A lysine at the very end of the target chain marks one edge of this binding site, which also takes in an acidic loop, several arginines and a small hydrophobic patch. The target is the protein component of ribonuclease P from Phycisphaerae, and the binder is an antibody Fv. All structures and changes in binding here come from computation, not measurement.

Target: MLFSRKARLTSKDDFARMFSEGTRKKSGPLLVYRRENELDRARLGLSVPKRVGNAVVRNLIKRRCREAFRALQHDLPGLDIMVTVRFHSPLPMESYKKLIVDGISK

Starting design: VH: EVQLVESGGGLVQPKGSLKLSCAASGFTSNKDYINWVRQAPGKGLEWVARIESIFNKYVTYYADSVKDRFTISRDDSQSMLYLQMNNLKTEDTAMYYCVRGRSKYWGQGTSVTVSS VL: DIQMTQSPASLSASVGETVTITCRASGNINNNFAWFQQKQGKSPQLLVYNANNLLDGVPSRFSGSGSGTQYSLKINSLQPEDFGSYYCQHSSWNSFTFGGGTKLEIK

Co-folded model of the target and the binder:
Amino acid sequence: MLFSRKARLTSKDDFARMFSEGTRKKSGPLLVYRRENELDRARLGLSVPKRVGNAVVRNLIKRRCREAFRALQHDLPGLDIMVTVRFHSPLPMESYKKLIVDGISK
Amino acid sequence: EVQLVESGGGLVQPKGSLKLSCAASGFTSNKDYINWVRQAPGKGLEWVARIESIFNKYVTYYADSVKDRFTISRDDSQSMLYLQMNNLKTEDTAMYYCVRGRSKYWGQGTSVTVSS
Amino acid sequence: DIQMTQSPASLSASVGETVTITCRASGNINNNFAWFQQKQGKSPQLLVYNANNLLDGVPSRFSGSGSGTQYSLKINSLQPEDFGSYYCQHSSWNSFTFGGGTKLEIK
């Protein structure tokens, strides 16, 4: 299942709004921002800074977070979700799934 | 086409009971929280109750004015939302709307009149 | 709990005029704020969400602004179809709170 363009937070304005107006929750190595949207779908943005690891490690984390989101997205309400990642050893996709669910829970 | 259709309104005497329904169609996901909002004749909008999705364990919330008299519930398998209204008062007279999600989607409303 | 104070309660204006409706929250609501239009005999319809995001299909003459506790809806160059009632709304984690409404009437 592909991570479609419609499921992405992509603009600088979207990210800025998430930082300033989103609800923030720490979930393990993730810092998860959420904000309700008026779309009939959830959207995901990822920020994996260079201090987390080299390009291979960062791309692995990004892929597994996207896979986790794809498994969730049809069960989620209209939420914009931004995940920023802190330093950690990469986890299985199922672990990121649980961490994202925890991070967006009220 | 996304639709919300309320039903079950009518005329009822004080201290009576009534059960409202809201049928949802056209949604690709039934994972949003849902609210009831009411509007007394000639008055503004008043929030009544909310029920969370299965994602948030169906937790419910009520306005103080209806707490312990009204019960919100949902059946996701049938795409139905309900409002059981007990011990009705004349001040409960209003048009009742179901509102899905953050409030992009409103039904047309169902009218409840509580009068002796 | 957050209270929403909407003003004015009623407003008369002519086609072509620009009007502004305001809403004050009793505490910071972090742009969890929306504007609705309700025409006579109809359900409310969303115009603006997140304080300043115009819903697709809403004419660009509508705009929302504000932050924190102070919010405004501006309607430029009023059209005949813009007359009706307007409501502000805060969406919290467990409920909605509405302002008292503004009836916008043709002068």
């Amino acid at each position: 299942m592909l991570f479609s363009r419609k499921a992405r937070l992509t603009s600088k304005d979207d990210f800025a709004r998430m930082f300033s107006e989103g609800t923030r929750k720490k979930s393990g190595p993730l810092l998860v921002y959420r904000r309700e949207n008026e779309l009939d779908r959830a959207r995901l943005g990822l920020s994996v800074p260079k201090r987390v690891g080299n390009a291979v490690v960062r791309n692995l984390i990004k892929r597994r977070c996207r896979e986790a989101f794809r498994a969730l997205q049809h069960d989620l309400p209209g939420l914009d979700i931004m995940v920023t990642v802190r330093f950690h050893s990469p986890l299985p996709m199922e672990s990121y799934k649980k961490l994202i669910v925890d991070g967006i829970s009220k | 086409e996304v639709q919300l259709v309320e039903s079950g309104g009518g005329l009822v005497q004080p201290k009576g009971s009534l059960k409202l329904s809201c049928a949802a169609s056209g949604f690709t996901s039934n994972k949003d929280y849902i609210n009831w909002v009411r509007q007394a004749p000639g008055k503004g909008l008043e929030w009544v109750a909310r029920i969370e999705s299965i994602f948030n364990k169906y937790v419910t919330y009520y306005a103080d004015s209806v707490k312990d008299r009204f019960t919100i519930s949902r059946d996701d398998s049938q795409s139905m939302l309900y409002l059981q209204m007990n011990n009705l008062k004349t001040e409960d007279t209003a048009m009742y709307y179901c509102v899905r999600g953050r409030s992009k989607y409103w039904g047309q409303g169902t009218s409840v009149t509580v009068s002796s | 709990d957050i209270q929403m104070t909407q003003s004015p309660a009623s407003l008369s204006a002519s086609v072509g005029e620009t009007v502004t409706i305001t809403c004050r929250a009793s505490g910071n609501i972090n742009n969890n704020f929306a504007w609705f239009q309700q025409k006579q005999g109809k359900s409310p319809q969303l115009l603006v969400y997140n304080a300043n995001n115009l819903l697709d299909g809403v004419p660009s003459r509508f705009s929302g602004s504000g932050s924190g506790t102070q919010y405004s809806l501006k309607i430029n160059s009023l059209q005949p179809e813009d007359f009706g009632s307007y409501y502000c709304q805060h969406s919290s984690w467990n409920s909605f709170t509405f302002g008292g409404g503004t009836k916008l009437e043709i002068k």

Numbering runs sequentially along each chain, without an antibody scheme. Binder residues are marked VH or VL; unmarked residues are the target's. Each variant is built on and compared with the current lead, initially the starting design.

## Variant 1

VH Asp32 touches Pro77, VH Arg102 forms salt bridges with Glu36 and Glu38, and VL Asn50 hydrogen-bonds to Arg35. What happens with methionine, leucine and tryptophan in their respective places?

Prediction: This is a poorer predicted binder, with no reliable pose. Removing the arginine's charge pairs may contribute, though no mutation is isolated.

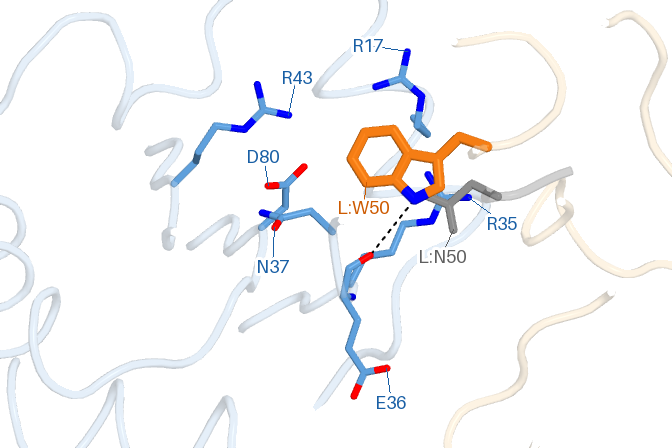
Tryptophan (orange) in place of VL Asn50 (gray), with target residues including Arg17, Arg35 and Glu36 in blue. Dashes in these pictures mark polar contacts in a single prediction; the text counts only contacts that most of the models share.

## Variant 2

VH Tyr105 hydrogen-bonds to Asp40, and VL Asn53 to Arg17. How does leucine in place of the tyrosine, with aspartate in place of the asparagine, fare?

Prediction: A large predicted loss follows, and the pose is uncertain. Aspartate could suit an arginine, so leucine's lack of a hydroxyl for Asp40 is the likelier cause.

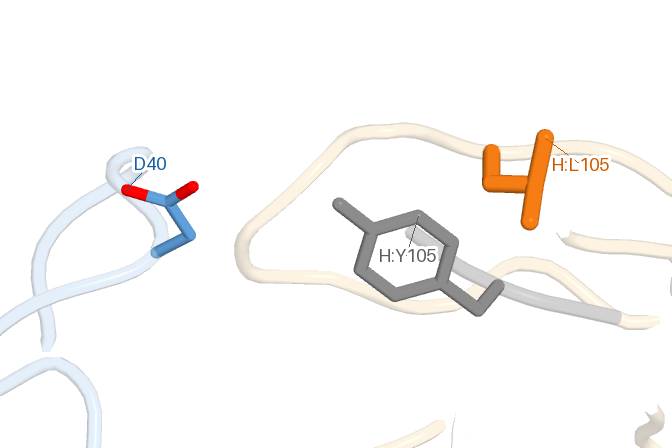
Leucine in place of VH Tyr105, near Asp40.

## Variant 3

VH Lys31 rests against Asp75, and the backbone of VL Trp93 hydrogen-bonds to Lys106. What comes of tyrosine and aspartate in their respective places?

Prediction: This better predicted binder becomes the current lead. The tyrosine covers both Asp75 and Pro77, while the aspartate has no steady partner. VL Asn94 now bonds to Lys106 and VL Asn50 to the Glu36 backbone, though two bonds to Arg35 disappear. Ring packing against proline may help, but either mutation could be responsible.

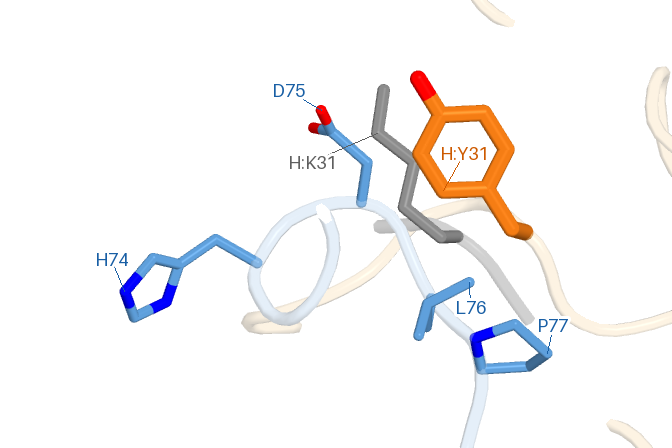
Tyrosine in place of VH Lys31, near Asp75 and Pro77.

## Variant 4

VH Glu52 pairs with Lys106, VH Phe55 lies against Leu76, Val101 and Ile104, and VH Ser103 grazes Glu38. What if phenylalanine takes the glutamate's place and tyrosines replace the other two?

Prediction: The variant is a far poorer predicted binder and cannot be placed reliably. A lost salt bridge and a hydroxyl on the hydrophobic patch are both plausible costs.

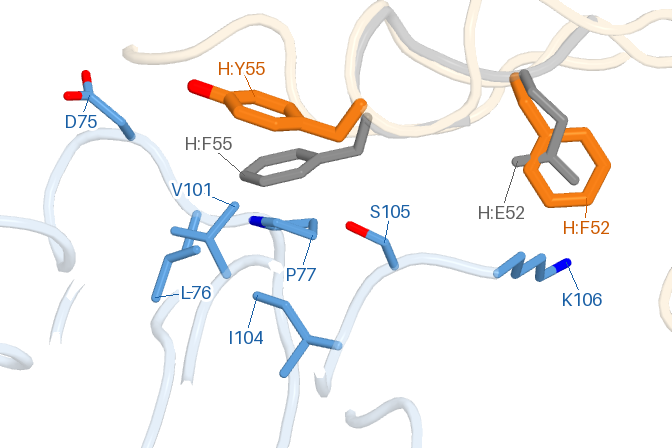
Phenylalanine in place of VH Glu52 and tyrosine in place of VH Phe55, overlaid on the lead's pose near Ile104 and Lys106.

## Variant 5

VL Asn50 touches Arg35, bonds to the Glu36 backbone and uses its own backbone to bond to Arg17. What does tyrosine in its place do?

Prediction: The predicted loss is large, with no dependable pose. The ring is probably too bulky for this polar spot and unable to reproduce the amide's bond.

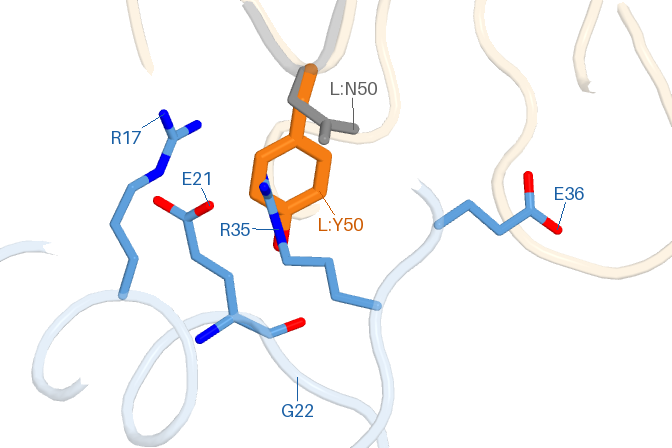
Tyrosine in place of VL Asn50, overlaid on the lead's pose near Arg17, Arg35 and Glu36.

## Variant 6

VH Arg102 engages the side chain and backbone of Glu36, while VH Tyr105 bonds to Asp40. How do asparagine and histidine fare in their respective places?

Prediction: They give a much poorer predicted binder whose pose is unresolved. Both shorter side chains may fall short of the acids, and the arginine's charge is gone.

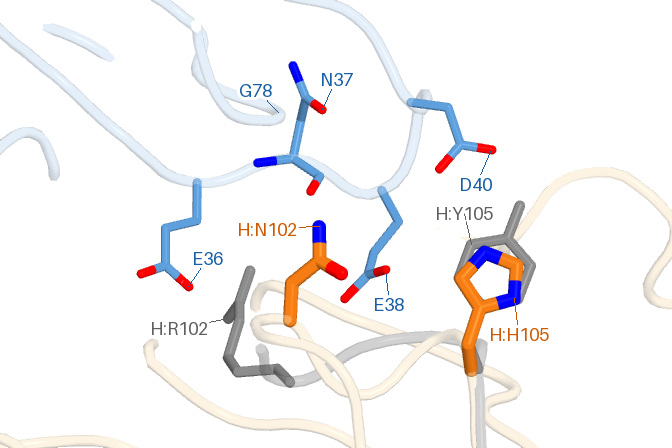
Asparagine in place of VH Arg102 and histidine in place of VH Tyr105, overlaid on the lead's pose near Glu36 and Asp40.

## Variant 7

VH Tyr33 bonds to Glu36, VH Phe55 covers the hydrophobic patch, and VL Asn50 contacts Arg17, Arg35 and Glu36. What follows from histidine, tyrosine and glycine in their respective places?

Prediction: There is a large predicted loss and no trustworthy pose. Disturbing two bonds to Glu36 could explain it, although the added hydroxyl may also matter.

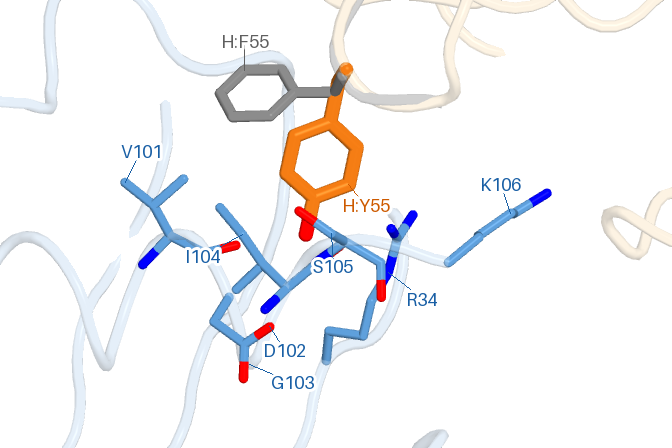
Tyrosine in place of VH Phe55, overlaid on the lead's pose near Val101 and Ile104.

## Variant 8

What is the effect of arginine in place of VH Glu52, the salt-bridge partner of Lys106?

Prediction: A far poorer predicted binder results, without a settled pose. Attraction probably turns into repulsion, especially with VH Arg50 already near that lysine.

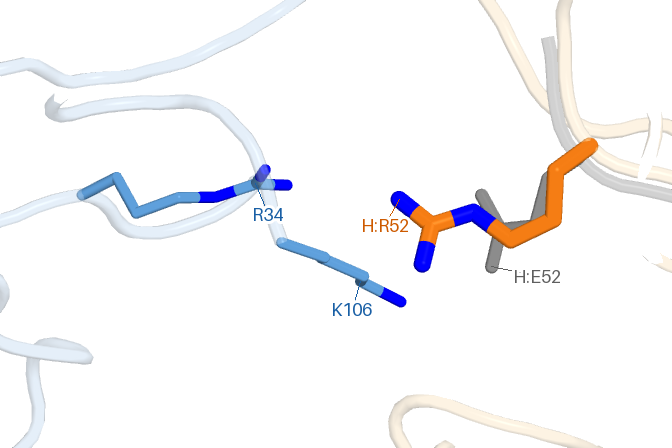
Arginine in place of VH Glu52, overlaid on the lead's pose near Arg34 and Lys106.

## Variant 9

VH Tyr31 touches Asp75 and Pro77, while VH Arg102 and VL Asn50 both bond to the Glu36 backbone. What about isoleucine, histidine and glutamine in their respective places?

Prediction: The predicted loss is large, and the new contacts are uncertain. Changing two partners of Glu36 is a likely cost, but the three effects cannot be separated.

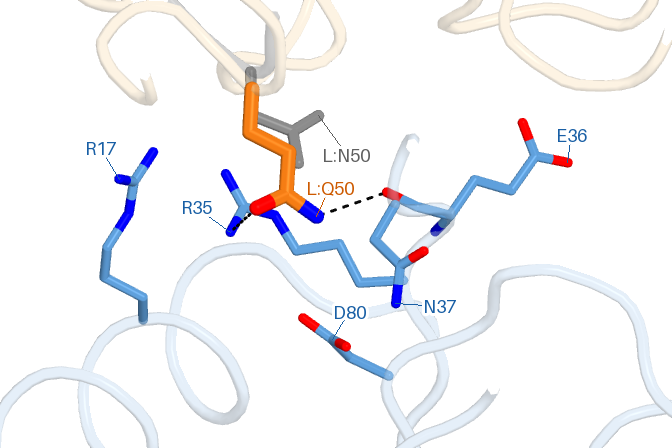
Glutamine in place of VL Asn50, near Arg17, Arg35 and Glu36.

## Variant 10

How does methionine fare in place of VH Tyr31, which lies against Asp75 and Pro77?

Prediction: Predicted binding is about unchanged, so the current lead stays. Methionine keeps both contacts and adds Leu76, while VL gains bonds to Arg35. An aromatic ring seems unnecessary here.

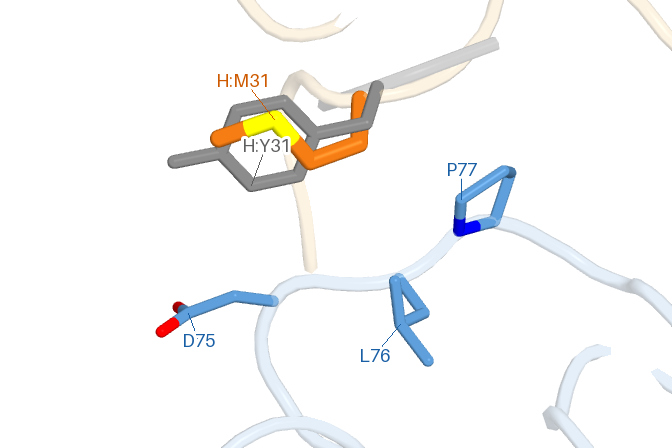
Methionine in place of VH Tyr31, near Asp75, Leu76 and Pro77.

## Variant 11

VH Ser29 skims Asp75, Leu76 and Pro77; VH Lys104 pairs with Asp40 and bonds to the Glu38 backbone. What do asparagine and histidine in their respective places bring?

Prediction: They bring a predicted loss. Asparagine bonds to the backbones of His74 and Leu76, and histidine still bonds to Glu38. However, Asp40 loses both its salt bridge and its contact with VH Tyr105, which probably outweighs the additions.

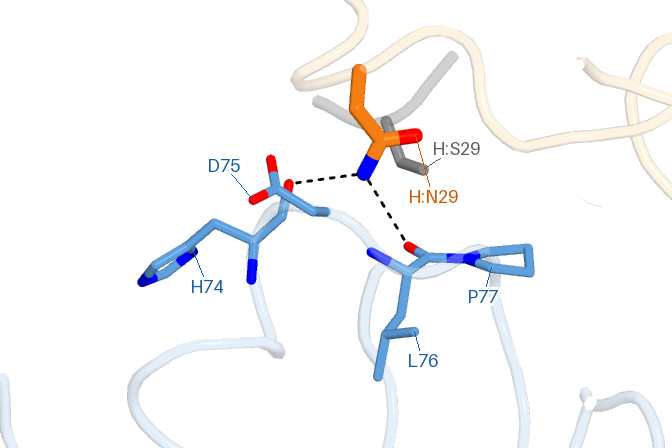
Asparagine in place of VH Ser29, near His74 and Leu76.

## Variant 12

VH Ser29 brushes Asp75 through Pro77, VH Tyr33 bonds to Glu36, and VH Ser103 grazes Glu38. What happens with aspartate, lysine and alanine in their respective places?

Prediction: This is a much poorer predicted binder, with no clear pose. Aspartate may repel Asp75, and lysine may be an inadequate substitute for the tyrosine's packing and hydrogen bond.

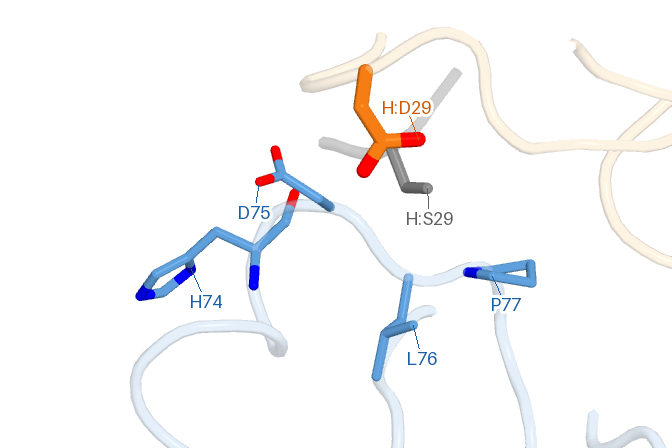
Aspartate in place of VH Ser29, overlaid on the lead's pose near Asp75 and Pro77.

## Variant 13

VH Phe55 sits against Leu76, Val101 and Ile104. What does leucine in its place do?

Prediction: A predicted gain makes this the current lead. Leucine touches Ile104 and Ser105, and VH Ser29 gains a bond to the Asp75 backbone. A smaller hydrophobic side chain may let the neighboring loop settle closer.

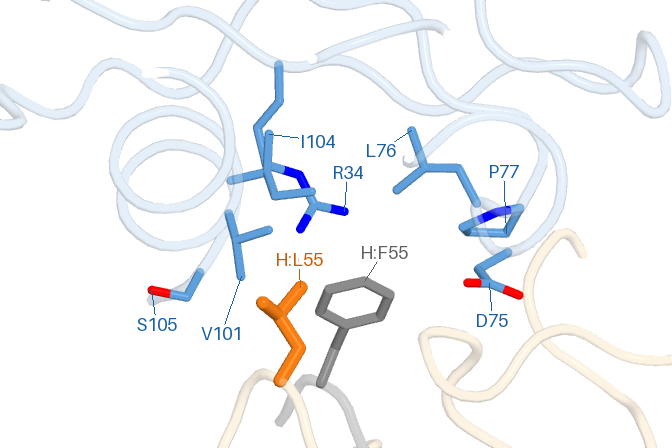
Leucine in place of VH Phe55, near Val101, Ile104 and Ser105.

## Variant 14

VH Ser53 makes no lasting target contact. What results from asparagine in its place?

Prediction: The variant is a poorer predicted binder. Asparagine finds no steady partner either, so contacts do not explain the loss.

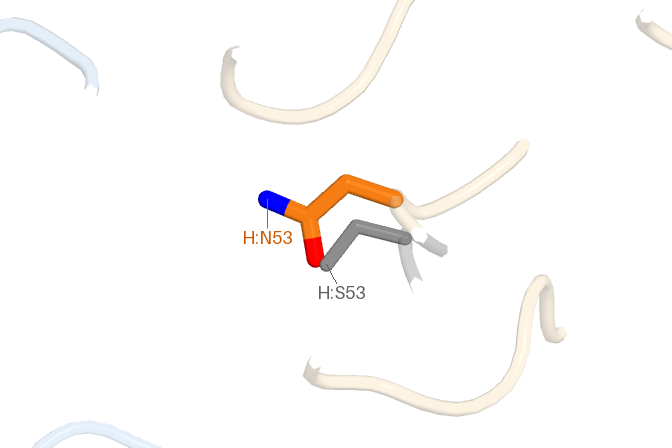
Asparagine in place of VH Ser53, with no target residue near enough to draw.

## Variant 15

VH Tyr31 now touches Leu76 and Pro77, while VH Ile54 and VL Ser95 lack steady target contacts. What about lysine in place of each of the first two, and glycine in place of the serine?

Prediction: The combination is a better predicted binder and becomes the current lead. VH Lys31 bonds to the His74 backbone and touches Asp75; the other two still lack steady partners. VL Asp93 gains a salt bridge with Arg34 and, like VH Glu52, packs against Lys106. Glycine may free its loop to shift, but no single mutation can be credited.

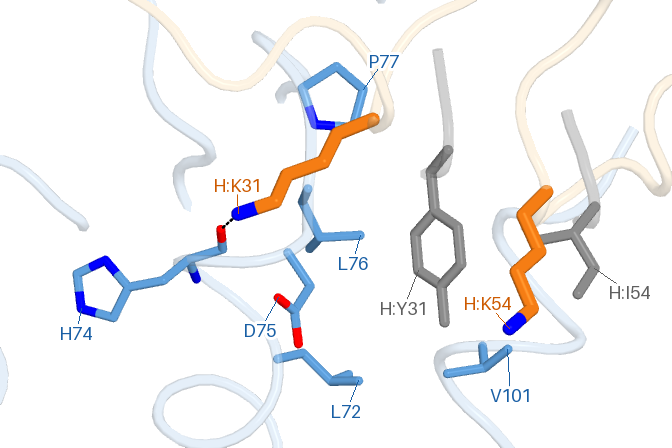
Lysines in place of VH Tyr31 and VH Ile54, with His74, Asp75 and Pro77.

## Variant 16

How does lysine fare in place of VL Asn30, which only brushes Ser20 and Glu21?

Prediction: It gives a predicted loss, despite new VH bonds to Glu38. Lysine grazes the same residues and Arg35 without forming a salt bridge, and that nearby positive charge may be unfavorable.

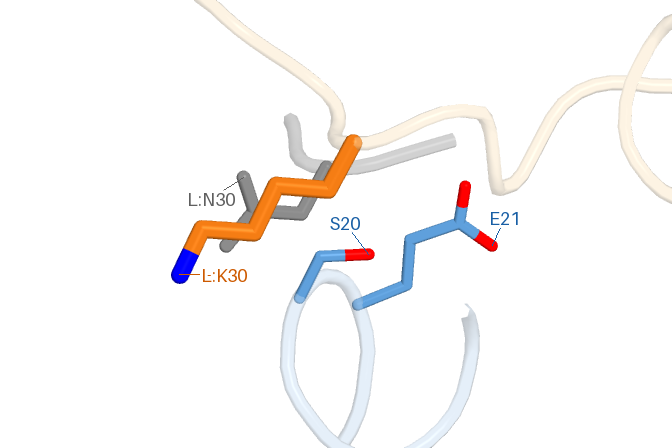
Lysine in place of VL Asn30, near Ser20 and Glu21.

## Variant 17

VH Ser53, now beside VH Lys54, still has no steady target contact. What does asparagine in its place do in this setting?

Prediction: Again there is a predicted loss. Asparagine skims Pro77, which trades VH Asp32 for VH Lys31 and VH Tyr33. VH Arg50 pairs with Glu36, but VH Lys104 loses its bond to Glu38. Both results suggest that the smaller serine better supports the loop's shape.

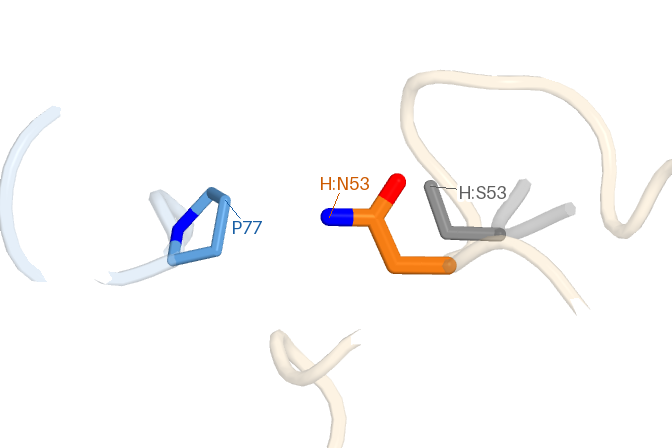
Asparagine in place of VH Ser53, near Pro77.

## Variant 18

VH Lys31 touches His74 and Asp75 and bonds to the His74 backbone. What follows from isoleucine in its place?

Prediction: This is a poorer predicted binder. Isoleucine touches Asp75, Leu76 and Pro77, but the hydrogen bond disappears and VH Asp32 loses Pro77. Nonpolar packing apparently does not compensate.

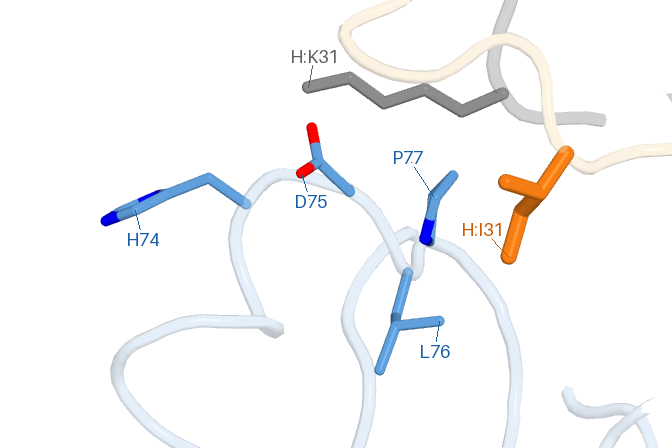
Isoleucine in place of VH Lys31, near His74 through Pro77.

## What the target wants

Variant 15 is the best design, a far better predicted binder than the start. It carries lysine in place of VH Ile54, leucine in place of VH Phe55, aspartate in place of VL Trp93 and glycine in place of VL Ser95, with VH Lys31 restored.

Final design: VH: EVQLVESGGGLVQPKGSLKLSCAASGFTSNKDYINWVRQAPGKGLEWVARIESKLNKYVTYYADSVKDRFTISRDDSQSMLYLQMNNLKTEDTAMYYCVRGRSKYWGQGTSVTVSS VL: DIQMTQSPASLSASVGETVTITCRASGNINNNFAWFQQKQGKSPQLLVYNANNLLDGVPSRFSGSGSGTQYSLKINSLQPEDFGSYYCQHSSDNGFTFGGGTKLEIK

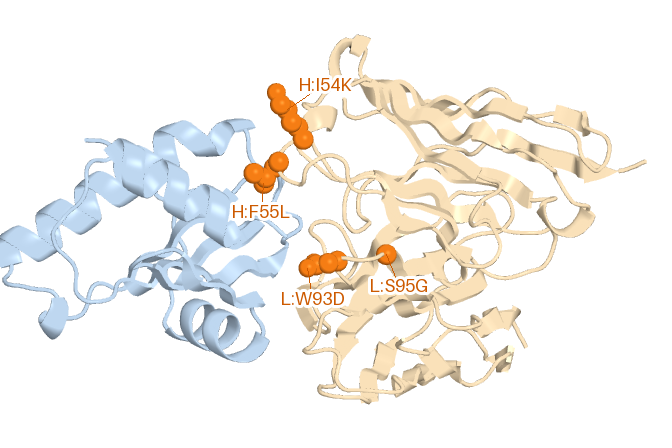
The final complex, with the target pale blue, the binder pale orange and side chains that differ from the start as orange spheres.

The predictions favor positive charges and hydrogen-bond donors facing Glu36, Glu38 and Asp40, supplied by VH Tyr33, VH Arg102, VH Lys104 and VH Tyr105, although these were changed only in combinations. They favor acids opposite the target's bases, VH Glu52 at Lys106 and probably VL Asp93 at Arg34, and a compact amide, VL Asn50, beside Arg35. Leucine is preferred to phenylalanine at VH 55, against Ile104. VH 31 is more tolerant, though lysine outperforms isoleucine in the final setting.

The predictions disfavor charge reversal at VH 52, a bulky ring at VL 50, asparagine at VH 53 and lysine at VL 30. They also argue against giving up contacts with the acidic loop for extra hydrogen bonds elsewhere.